# Mutating a minibinder against LL-diaminopimelate aminotransferase

The target is LL-diaminopimelate aminotransferase: MTTLFNGASNIAQYGGMAALEDEGLAEMKSLVPYYMENAAIIKKALDAKGLKTCGGINAPYVWAHFPGRKSWDVFSEILEKCQIVTTPGSGFGPAGEGFIRFSAFGHREDFSEAVKRLESL

The minibinder starts as: SRREVEVAVTRPDGERFPDRLTPREGYVIHLASAGGIPLEVRLPRGLSVRTIKEAMRRALALFRELRRPELRDAEAIREAVRELAASLLELIS

Co-folded model of the target and the binder:
């Protein structure tokens, strides 16, 4: 699969290609349910803000769509208002413009905090 | 101010460059995509939005390079990771 994104549904299938290859991936696989719970936490908060989201089903990334906005501008806004570092979707190619990707890798406590910070968005 | 910037890459065979660090404080940039090599950058607290934005821009530039299949040489990857780390240390100093 290429790194170009064609919209929210294509983005949702992006993480399903995360490779499983050897013993190191077996250890990563044991942590996947934990990260997917983090993803559900973030997705719920973003949904509550009225954002269209996808992902967080097959990989620990949640995409949010900000129609008509530049990904880098939204990146700066989320960082300024919420102190949350995200990834601008345009960083993955032009099809990602207007999208922000939230990573769910990390400790649960950070995601409980992120939910609180997202209230400022 | 913290003296630490951590940049890490996990190769397809599970090996990580450089080795892991203790619990995070500050900001984490984590880049991964299908077929790509995951890249992680850890930045200290207290950085401005402008500085973090520039750090993200540089991390994305390296991430794009690491997605190219022809760049599979472990030594080239290690060198690029060191260069990014040095560049980010200068950025935050």
């Amino acid at each position: 699969m290429t790194t170009l994104f064609n919209g929210a549904s294509n983005i949702a299938q992006y993480g399903g290609m995360a490779a499983l290859e050897d013993e190191g991936l077996a250890e990563m696989k044991s942590l996947v349910p934990y990260y997917m719970e983090n993803a559900a936490i973030i997705k719920k908060a973003l949904d509550a803000k009225g954002l269209k989201t996808c992902g967080g089903i097959n990989a620990p990334y949640v995409w949010a769509h900000f129609p008509g906005r530049k990904s880098w501008d939204v990146f700066s806004e989320i960082l300024e208002k919420c102190q949350i570092v995200t990834t601008p979707g345009s960083g993955f190619g032009p099809a990602g413009e207007g999208f922000i990707r939230f990573s769910a890798f990390g400790h649960r406590e950070d995601f409980s905090e992120a939910v609180k910070r997202l209230e400022s968005l | 101010s913290r003296r630490e910037v951590e940049v890490a890459v996990t190769r397809p065979d599970g090996e990580r460059f450089p080795d892991r660090l203790t619990p995070r404080e500050g900001y984490v940039i984590h880049l991964a995509s299908a077929g790509g090599i995951p890249l992680e950058v850890r930045l200290p607290r207290g950085l401005s939005v402008r500085t973090i934005k520039e750090a993200m821009r540089r991390a994305l530039a390296l991430f794009r390079e690491l997605r190219r299949p022809e760049l599979r040489d472990a030594e080239a990857i290690r060198e690029a990771v060191r260069e990014l780390a040095a560049s980010l240390l200068e950025l935050i100093s």

Every structure and binding effect described here is a computational prediction, not a measurement.

## P to N at position 12

Binder P12 sits in a loop and has no lasting contact with the target. Would N be a gain or a loss for binding?

Neither, by prediction. The pose shifts, but N12 finds no partner either, which probably explains the indifference. The starting design remains the parent sequence, the best so far, on which the next variant is built.

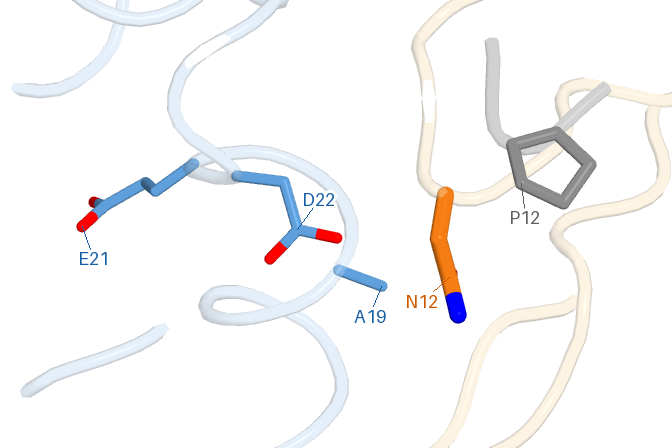
P to N at position 12 near target A19, E21 and D22, with the old side chain gray, the new one orange and target residues blue. Throughout, dashed lines are the polar contacts of just the one model drawn; a bond that most other predictions lack is treated as absent in the text.

## L to D at position 60

L60, in the binder's first helix, rests against target W72, P88 and G91. In what direction, if any, would D move binding?

Sharply downward, the prediction says, and no reliable pose emerges. Burying a carboxylate against this largely nonpolar patch would cost it its water and offer little in return. L60 stays.

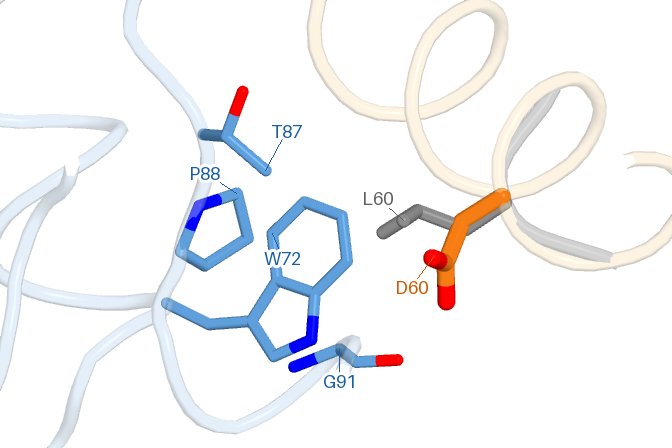
L to D at position 60, overlaid on the parent's pose, with target W72, T87, P88 and G91.

## H to D at position 30

On the binder's third strand, H30 hydrogen-bonds to target Y61, leans on F105 and bonds through its backbone to R101. Can you order D here without worrying about losing binding?

Yes, predicted binding improves greatly. In a shifted pose, D30 gives up F105 but keeps the backbone bond, and it nestles against target Y61 and S103, hydrogen-bonding to both. A short carboxylate seems well suited to accepting bonds from these hydroxyls. This variant becomes the parent sequence.

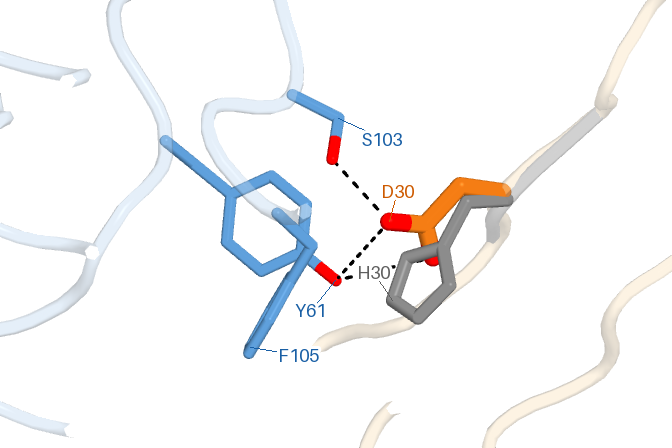
H to D at position 30, with the old binder overlaid on the new pose, beside target Y61, S103 and F105.

## E to L at position 6, A to G at 8, L to P at 31

Binder E6 and A8, on the first strand, have no regular target partners, while L31, on the third, lies against target T87. Judge this variant: does binding drop?

Yes, computed binding drops steeply. The binder takes a different pose, L6 and G8 make no steady contact, and P31 only grazes target T87, F92 and R101. Proline lacks a backbone NH and glycine is flexible, so either could unsettle a strand. None is kept.

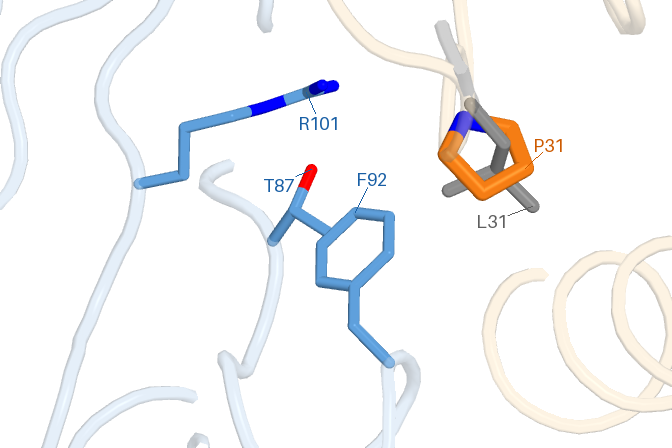
L to P at position 31, with the old binder overlaid on the new pose, beside target T87, F92 and R101.

## F to L at position 17, R to K at 64

Binder F17, on the second strand, does not engage the target. R64, in the first helix, hydrogen-bonds to the backbone of target G91. Is this pair a gain or a loss?

Neither, as modelled. The pose shifts, L17 stays unengaged and K64 only brushes G91, suggesting that the arginine's bond is dispensable here. The parent sequence stands.

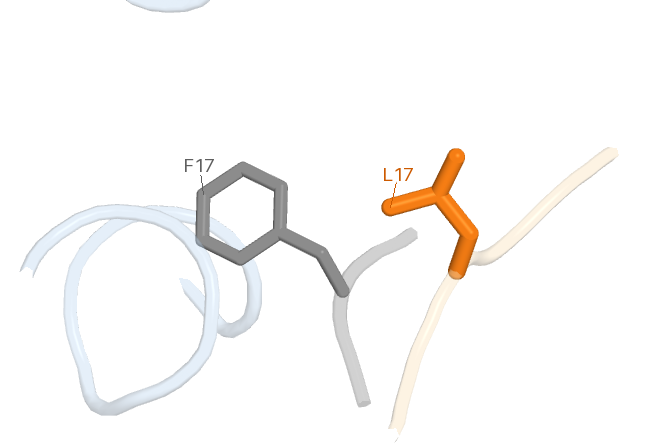
F to L at position 17, with the old binder overlaid on the new pose and no target residue close enough to draw.

## S to L at position 33, A to P at 34, K to R at 53

In a binder loop, S33 skims target F92 and R101, and A34 has no stable partner. K53, in the first helix, lies along target W72 and F75. Which way, if any, does binding move?

Far downward, by prediction. Yet in the shifted pose L33 meets target F92, P34 meets E21, and R53 keeps both aromatic neighbors while hydrogen-bonding to S76. These contacts do not explain the loss, and the combination is dropped.

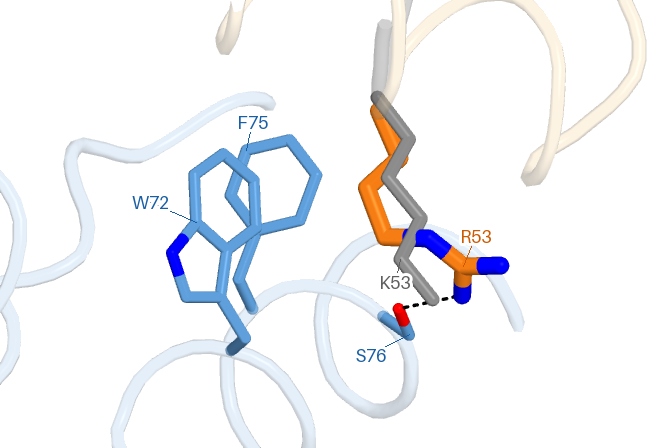
K to R at position 53, with target W72, F75 and S76.

## I to M at position 52, K to L at 53

In the first helix, binder I52 touches target L79, and K53 touches W72 and F75. Can you order this pair without risking binding?

No, predicted binding falls. M52 reaches target V85 as well as L79, and L53 keeps both aromatic contacts. However, the pose shifts and brings binder R45 near target R117, and repulsion between these positive charges may contribute. Neither mutation is kept.

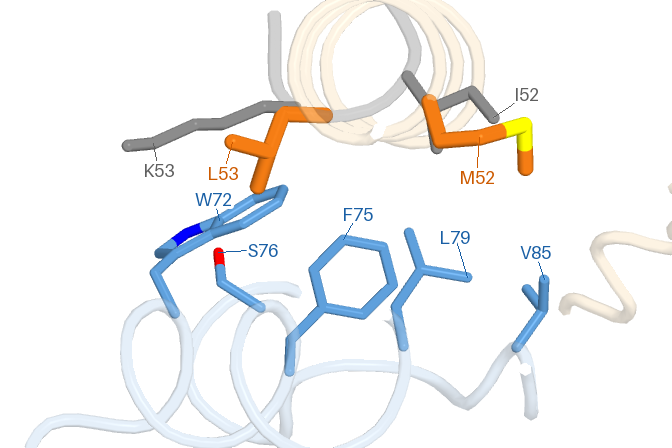
I to M at position 52 and K to L at 53, with target W72, F75, S76, L79 and V85.

## E to Y at position 15, S to R at 33, R to T at 64

Binder E15, on the second strand, has no steady contact. S33 skims target F92 and R101, and R64 bonds to the G91 backbone. Does binding drop with these mutations?

Yes, heavily in the prediction, which yields no trustworthy pose. R33 might repel target R101, and threonine is a poor helix former, but the cause cannot be isolated. The parent sequence is unchanged.

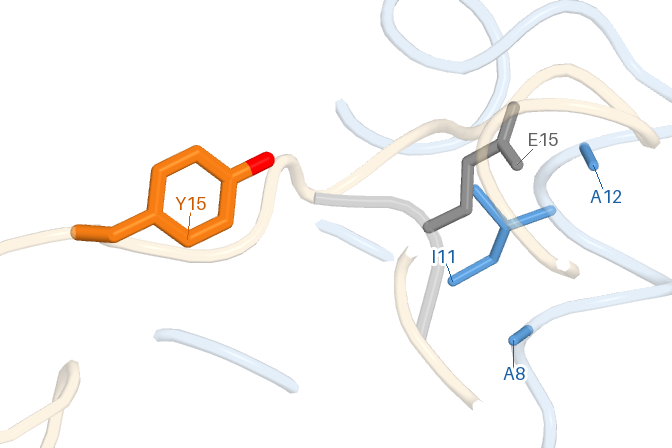
E to Y at position 15, overlaid on the parent's pose, with target A8, I11 and A12.

## R to A at position 11, V to N at 28, L to T at 60

Binder R11, on the first strand, has no regular partner, and V28, on the third, lightly touches target V85. L60 now rests on W72 and G91. Gain or loss?

A large predicted loss, with a different pose. A11 and N28 hold no contact, and T60 keeps G91 but loses W72. As with aspartate, a shorter, more polar residue may serve position 60 poorly, though the other mutations could share the blame. All are discarded.

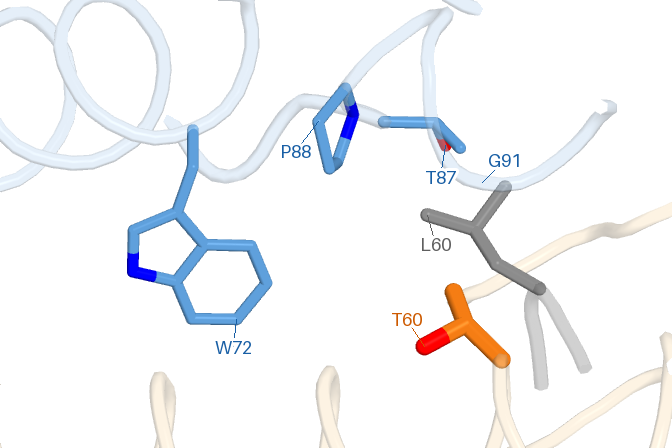
L to T at position 60, with target W72, T87, P88 and G91.

## R to H at position 20, T to V at 22

Both positions lie in a binder loop, where R20 has no lasting contact and T22 just reaches target D110. Where does binding go, if anywhere?

Downward, as computed. The pose shifts, H20 settles on target F105, and V22 presses against D110 and E113. Valine may shield those acids from water without offering a hydrogen bond. The pair is left behind.

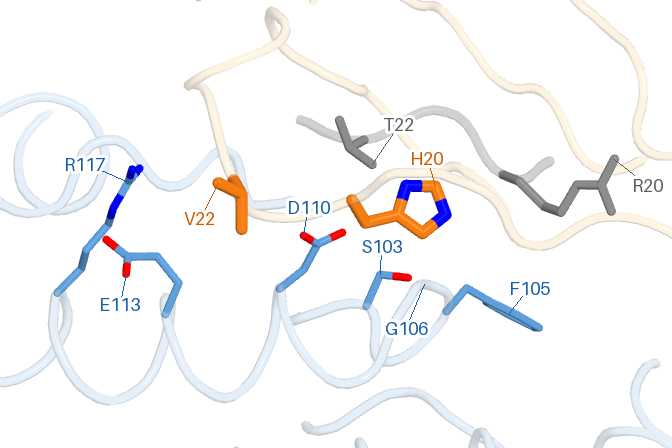
R to H at position 20 and T to V at 22, with the old binder overlaid on the new pose, near target F105, D110 and E113.

## D to G at position 30, L to Y at 60

Binder D30 hydrogen-bonds to target Y61, S103 and R101, while L60 sits against W72 and G91. Is this variant safe to order?

No, predicted binding falls a long way, and no dependable pose is found. Glycine removes the side chain that bonds to the hydroxyls, and tyrosine may be too bulky for leucine's place. Either could be responsible, and neither is adopted.

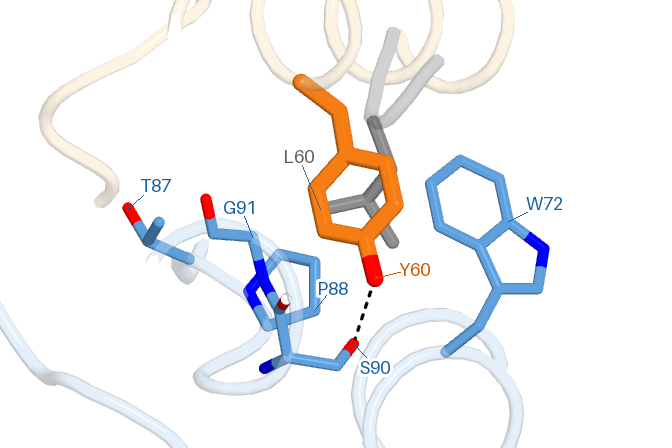
L to Y at position 60, with target W72, T87, P88, S90 and G91.

## R to W at position 16, L to T at 21, L to W at 31

Binder R16, on the second strand, and L21, in a loop, have no steady target partners. L31 lies against target T87. Judge the variant: does binding drop?

Yes, modelled binding drops sharply. In a shifted pose, W16 finds target L20, T21 stays unengaged and W31 trades T87 for F92. Binder L60 regains target P88, but D30 loses its hydrogen bond to Y61, perhaps because the large ring next door displaces the strand. Nothing carries forward.

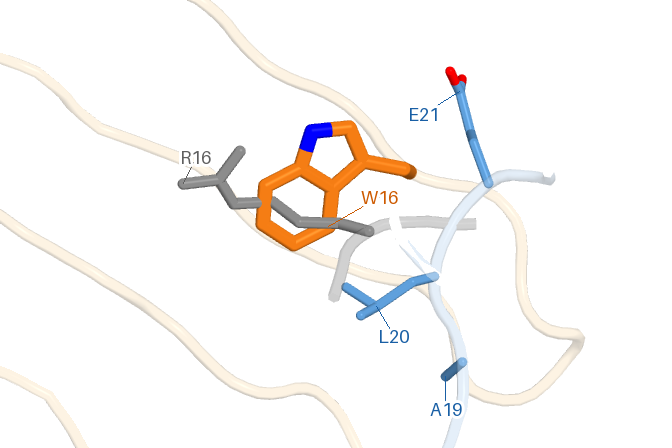
R to W at position 16, with the old binder overlaid on the new pose, near target A19, L20 and E21.

## R to Y at position 16, Y to M at 27

Binder R16 has no steady partner, while Y27, on the third strand, covers target V85. Would these mutations bring a gain or a loss?

A large loss is predicted. Y16 touches target A12, M27 keeps V85, and binder L60 picks up P88. As the pose shifts, though, binder D30 stops packing against target S103 and binder V49 leaves S76, so the new contacts may come at the expense of more useful ones. The parent sequence stays.

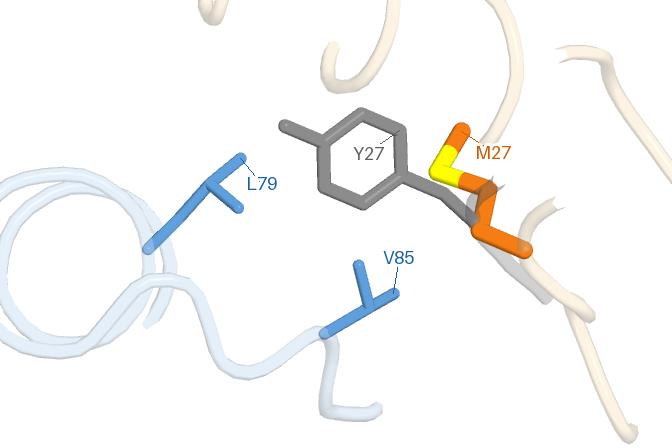
Y to M at position 27, with target L79 and V85.

## P to R at position 38, K to R at 53

Binder P38, on the fourth strand, makes no lasting contact, and K53 lies along target W72 and F75. In what direction, if any, does binding move?

Upward, by prediction. With a shift in pose, R38 lies against target F105. R53 keeps its aromatic neighbors and hydrogen-bonds to S76 and the W72 backbone. Arginine's flat, charged tip suits both aromatic rings and hydrogen-bond acceptors, but R53 also appeared in a losing combination, so the credit belongs to the pair. Both enter the parent sequence.

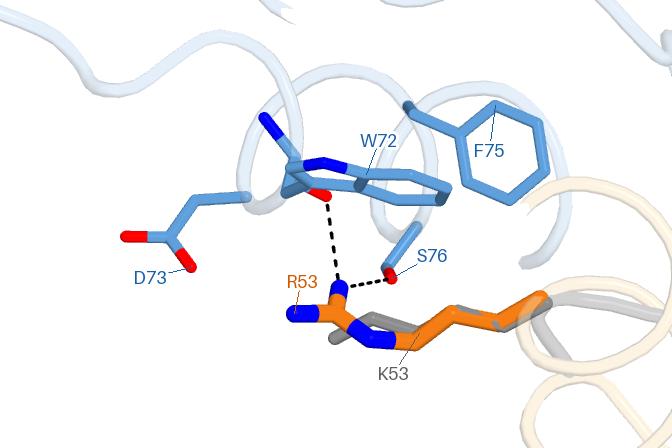
K to R at position 53, with target W72, D73, F75 and S76.

## S to L at position 33

In the current parent sequence, binder loop residue S33 has no steady target contact. Can you order L alone without losing binding?

Yes, binding is expected to hold steady. The pose shifts and L33 meets target F92, but this nonpolar contact apparently adds little. S33 stays.

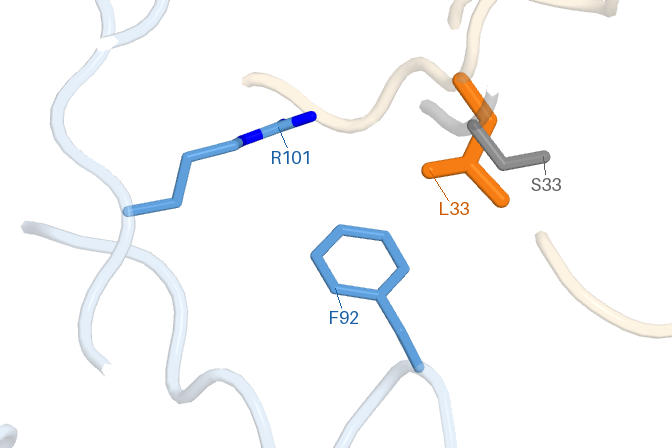
S to L at position 33, with target F92 and R101.

## A to P at position 34, G to S at 36, A to V at 76

Binder A34 and G36 sit in a loop and A76 in the second helix, all without stable target contacts. Does this variant's binding drop?

No, predicted binding climbs. The pose shifts, but none of the new residues engages the target, so their contacts offer no explanation. P34 and S36 might stiffen the loop that follows the third strand. All three join the parent sequence.

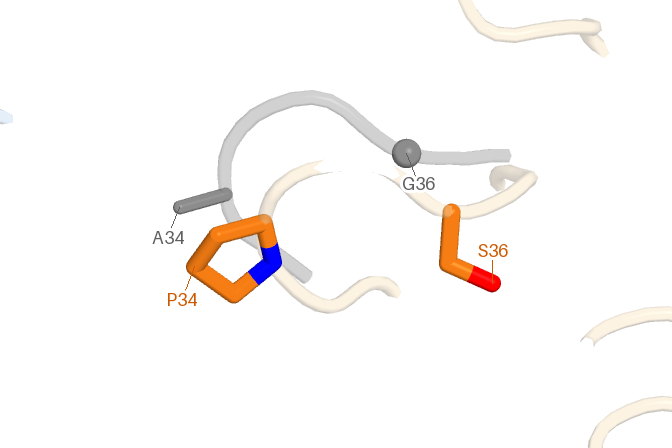
A to P at position 34 and G to S at 36, with no target residue close enough to draw.

## S to L at position 33, beside P34

Binder S33 still has no regular partner in its altered loop. Is leucine now a gain or a loss?

Neither, in the prediction. L33 reaches target M17 as well as F92 in a shifted pose, again without evident benefit, and is not kept. Its neutrality suggests that the earlier loss with L33, P34 and R53 depended on the combination and its background.

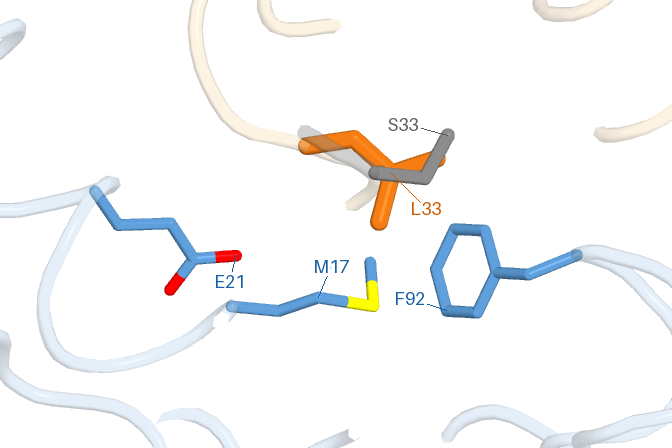
S to L at position 33, with target M17, E21 and F92.

## E to R at position 83

E83, in the binder's second helix, makes no steady target contact. Which way, if any, does reversing its charge move binding?

Predicted binding stays put. The pose shifts, but R83 also has no partner, so the target probably feels little of the change. E83 remains.

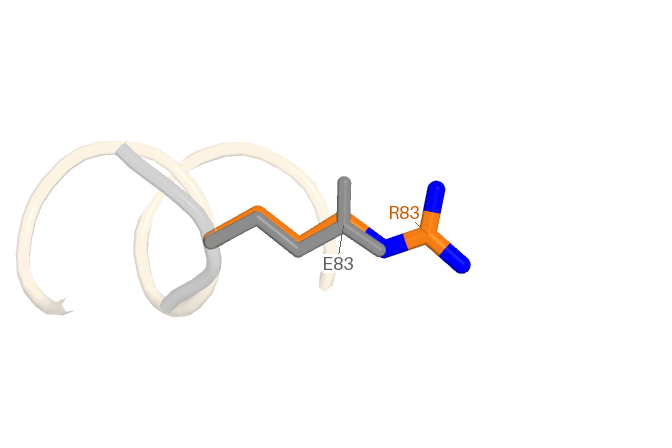
E to R at position 83, with no target residue close enough to draw.

## L to F at position 31

Binder L31 lies against target T87, between D30 and A32, whose backbones both bond to target R101. Can you order F without worry?

No, a large drop in binding is predicted. F31 still touches T87, but the pose shifts, A32 loses its bond to R101 and D30 no longer packs against S103. As with tryptophan, a bulky ring seems to disturb the neighboring contacts. L31 stays.

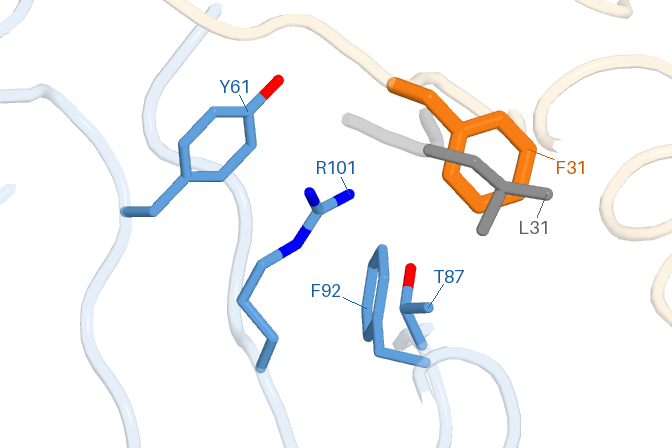
L to F at position 31, with target Y61, T87, F92 and R101.

## What the predictions favor

The best design carries D30, P34, S36, R38, R53 and V76. It has a confidently modelled interface and is predicted to bind far better than the start.

Its sequence is: SRREVEVAVTRPDGERFPDRLTPREGYVIDLASPGSIRLEVRLPRGLSVRTIREAMRRALALFRELRRPELRDAEVIREAVRELAASLLELIS

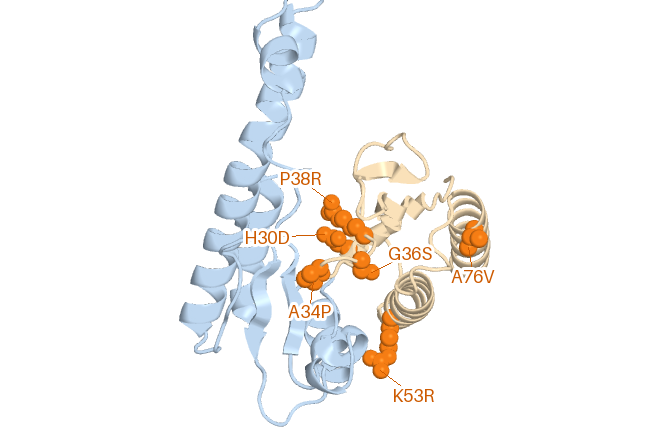
The final complex, with the target pale blue, the binder pale orange and side chains that differ from the start as orange spheres.

Along the binder's third strand, the predictions favor a short hydrogen-bond acceptor, D30, facing target Y61 and S103, with the backbones of D30 and A32 bonded to R101. Between them, position 31 favors medium-sized, nonpolar leucine against target T87. Binder Y27 covers target V85, and R38, on the fourth strand, rests on F105.

The first helix supplies most of the nonpolar contact. Binder V49 and I52 meet target L79, M56 meets W72, F75 and P88, L60 meets W72 and G91, and F63 meets F92. Of these, only position 60 was changed alone. Together with R38, the predictions favor arginine at 53, lying along target W72 and F75 while bonding to S76. R64's bond to target G91 looks less important.

Avoid aspartate at 60 and phenylalanine at 31, each strongly disfavored alone. Be wary of threonine or tyrosine at 60, proline or tryptophan at 31 and glycine at 30, which appeared only in losing combinations. Above all, the predictions discourage gaining peripheral contacts at the expense of those with target Y61, R101 and S103.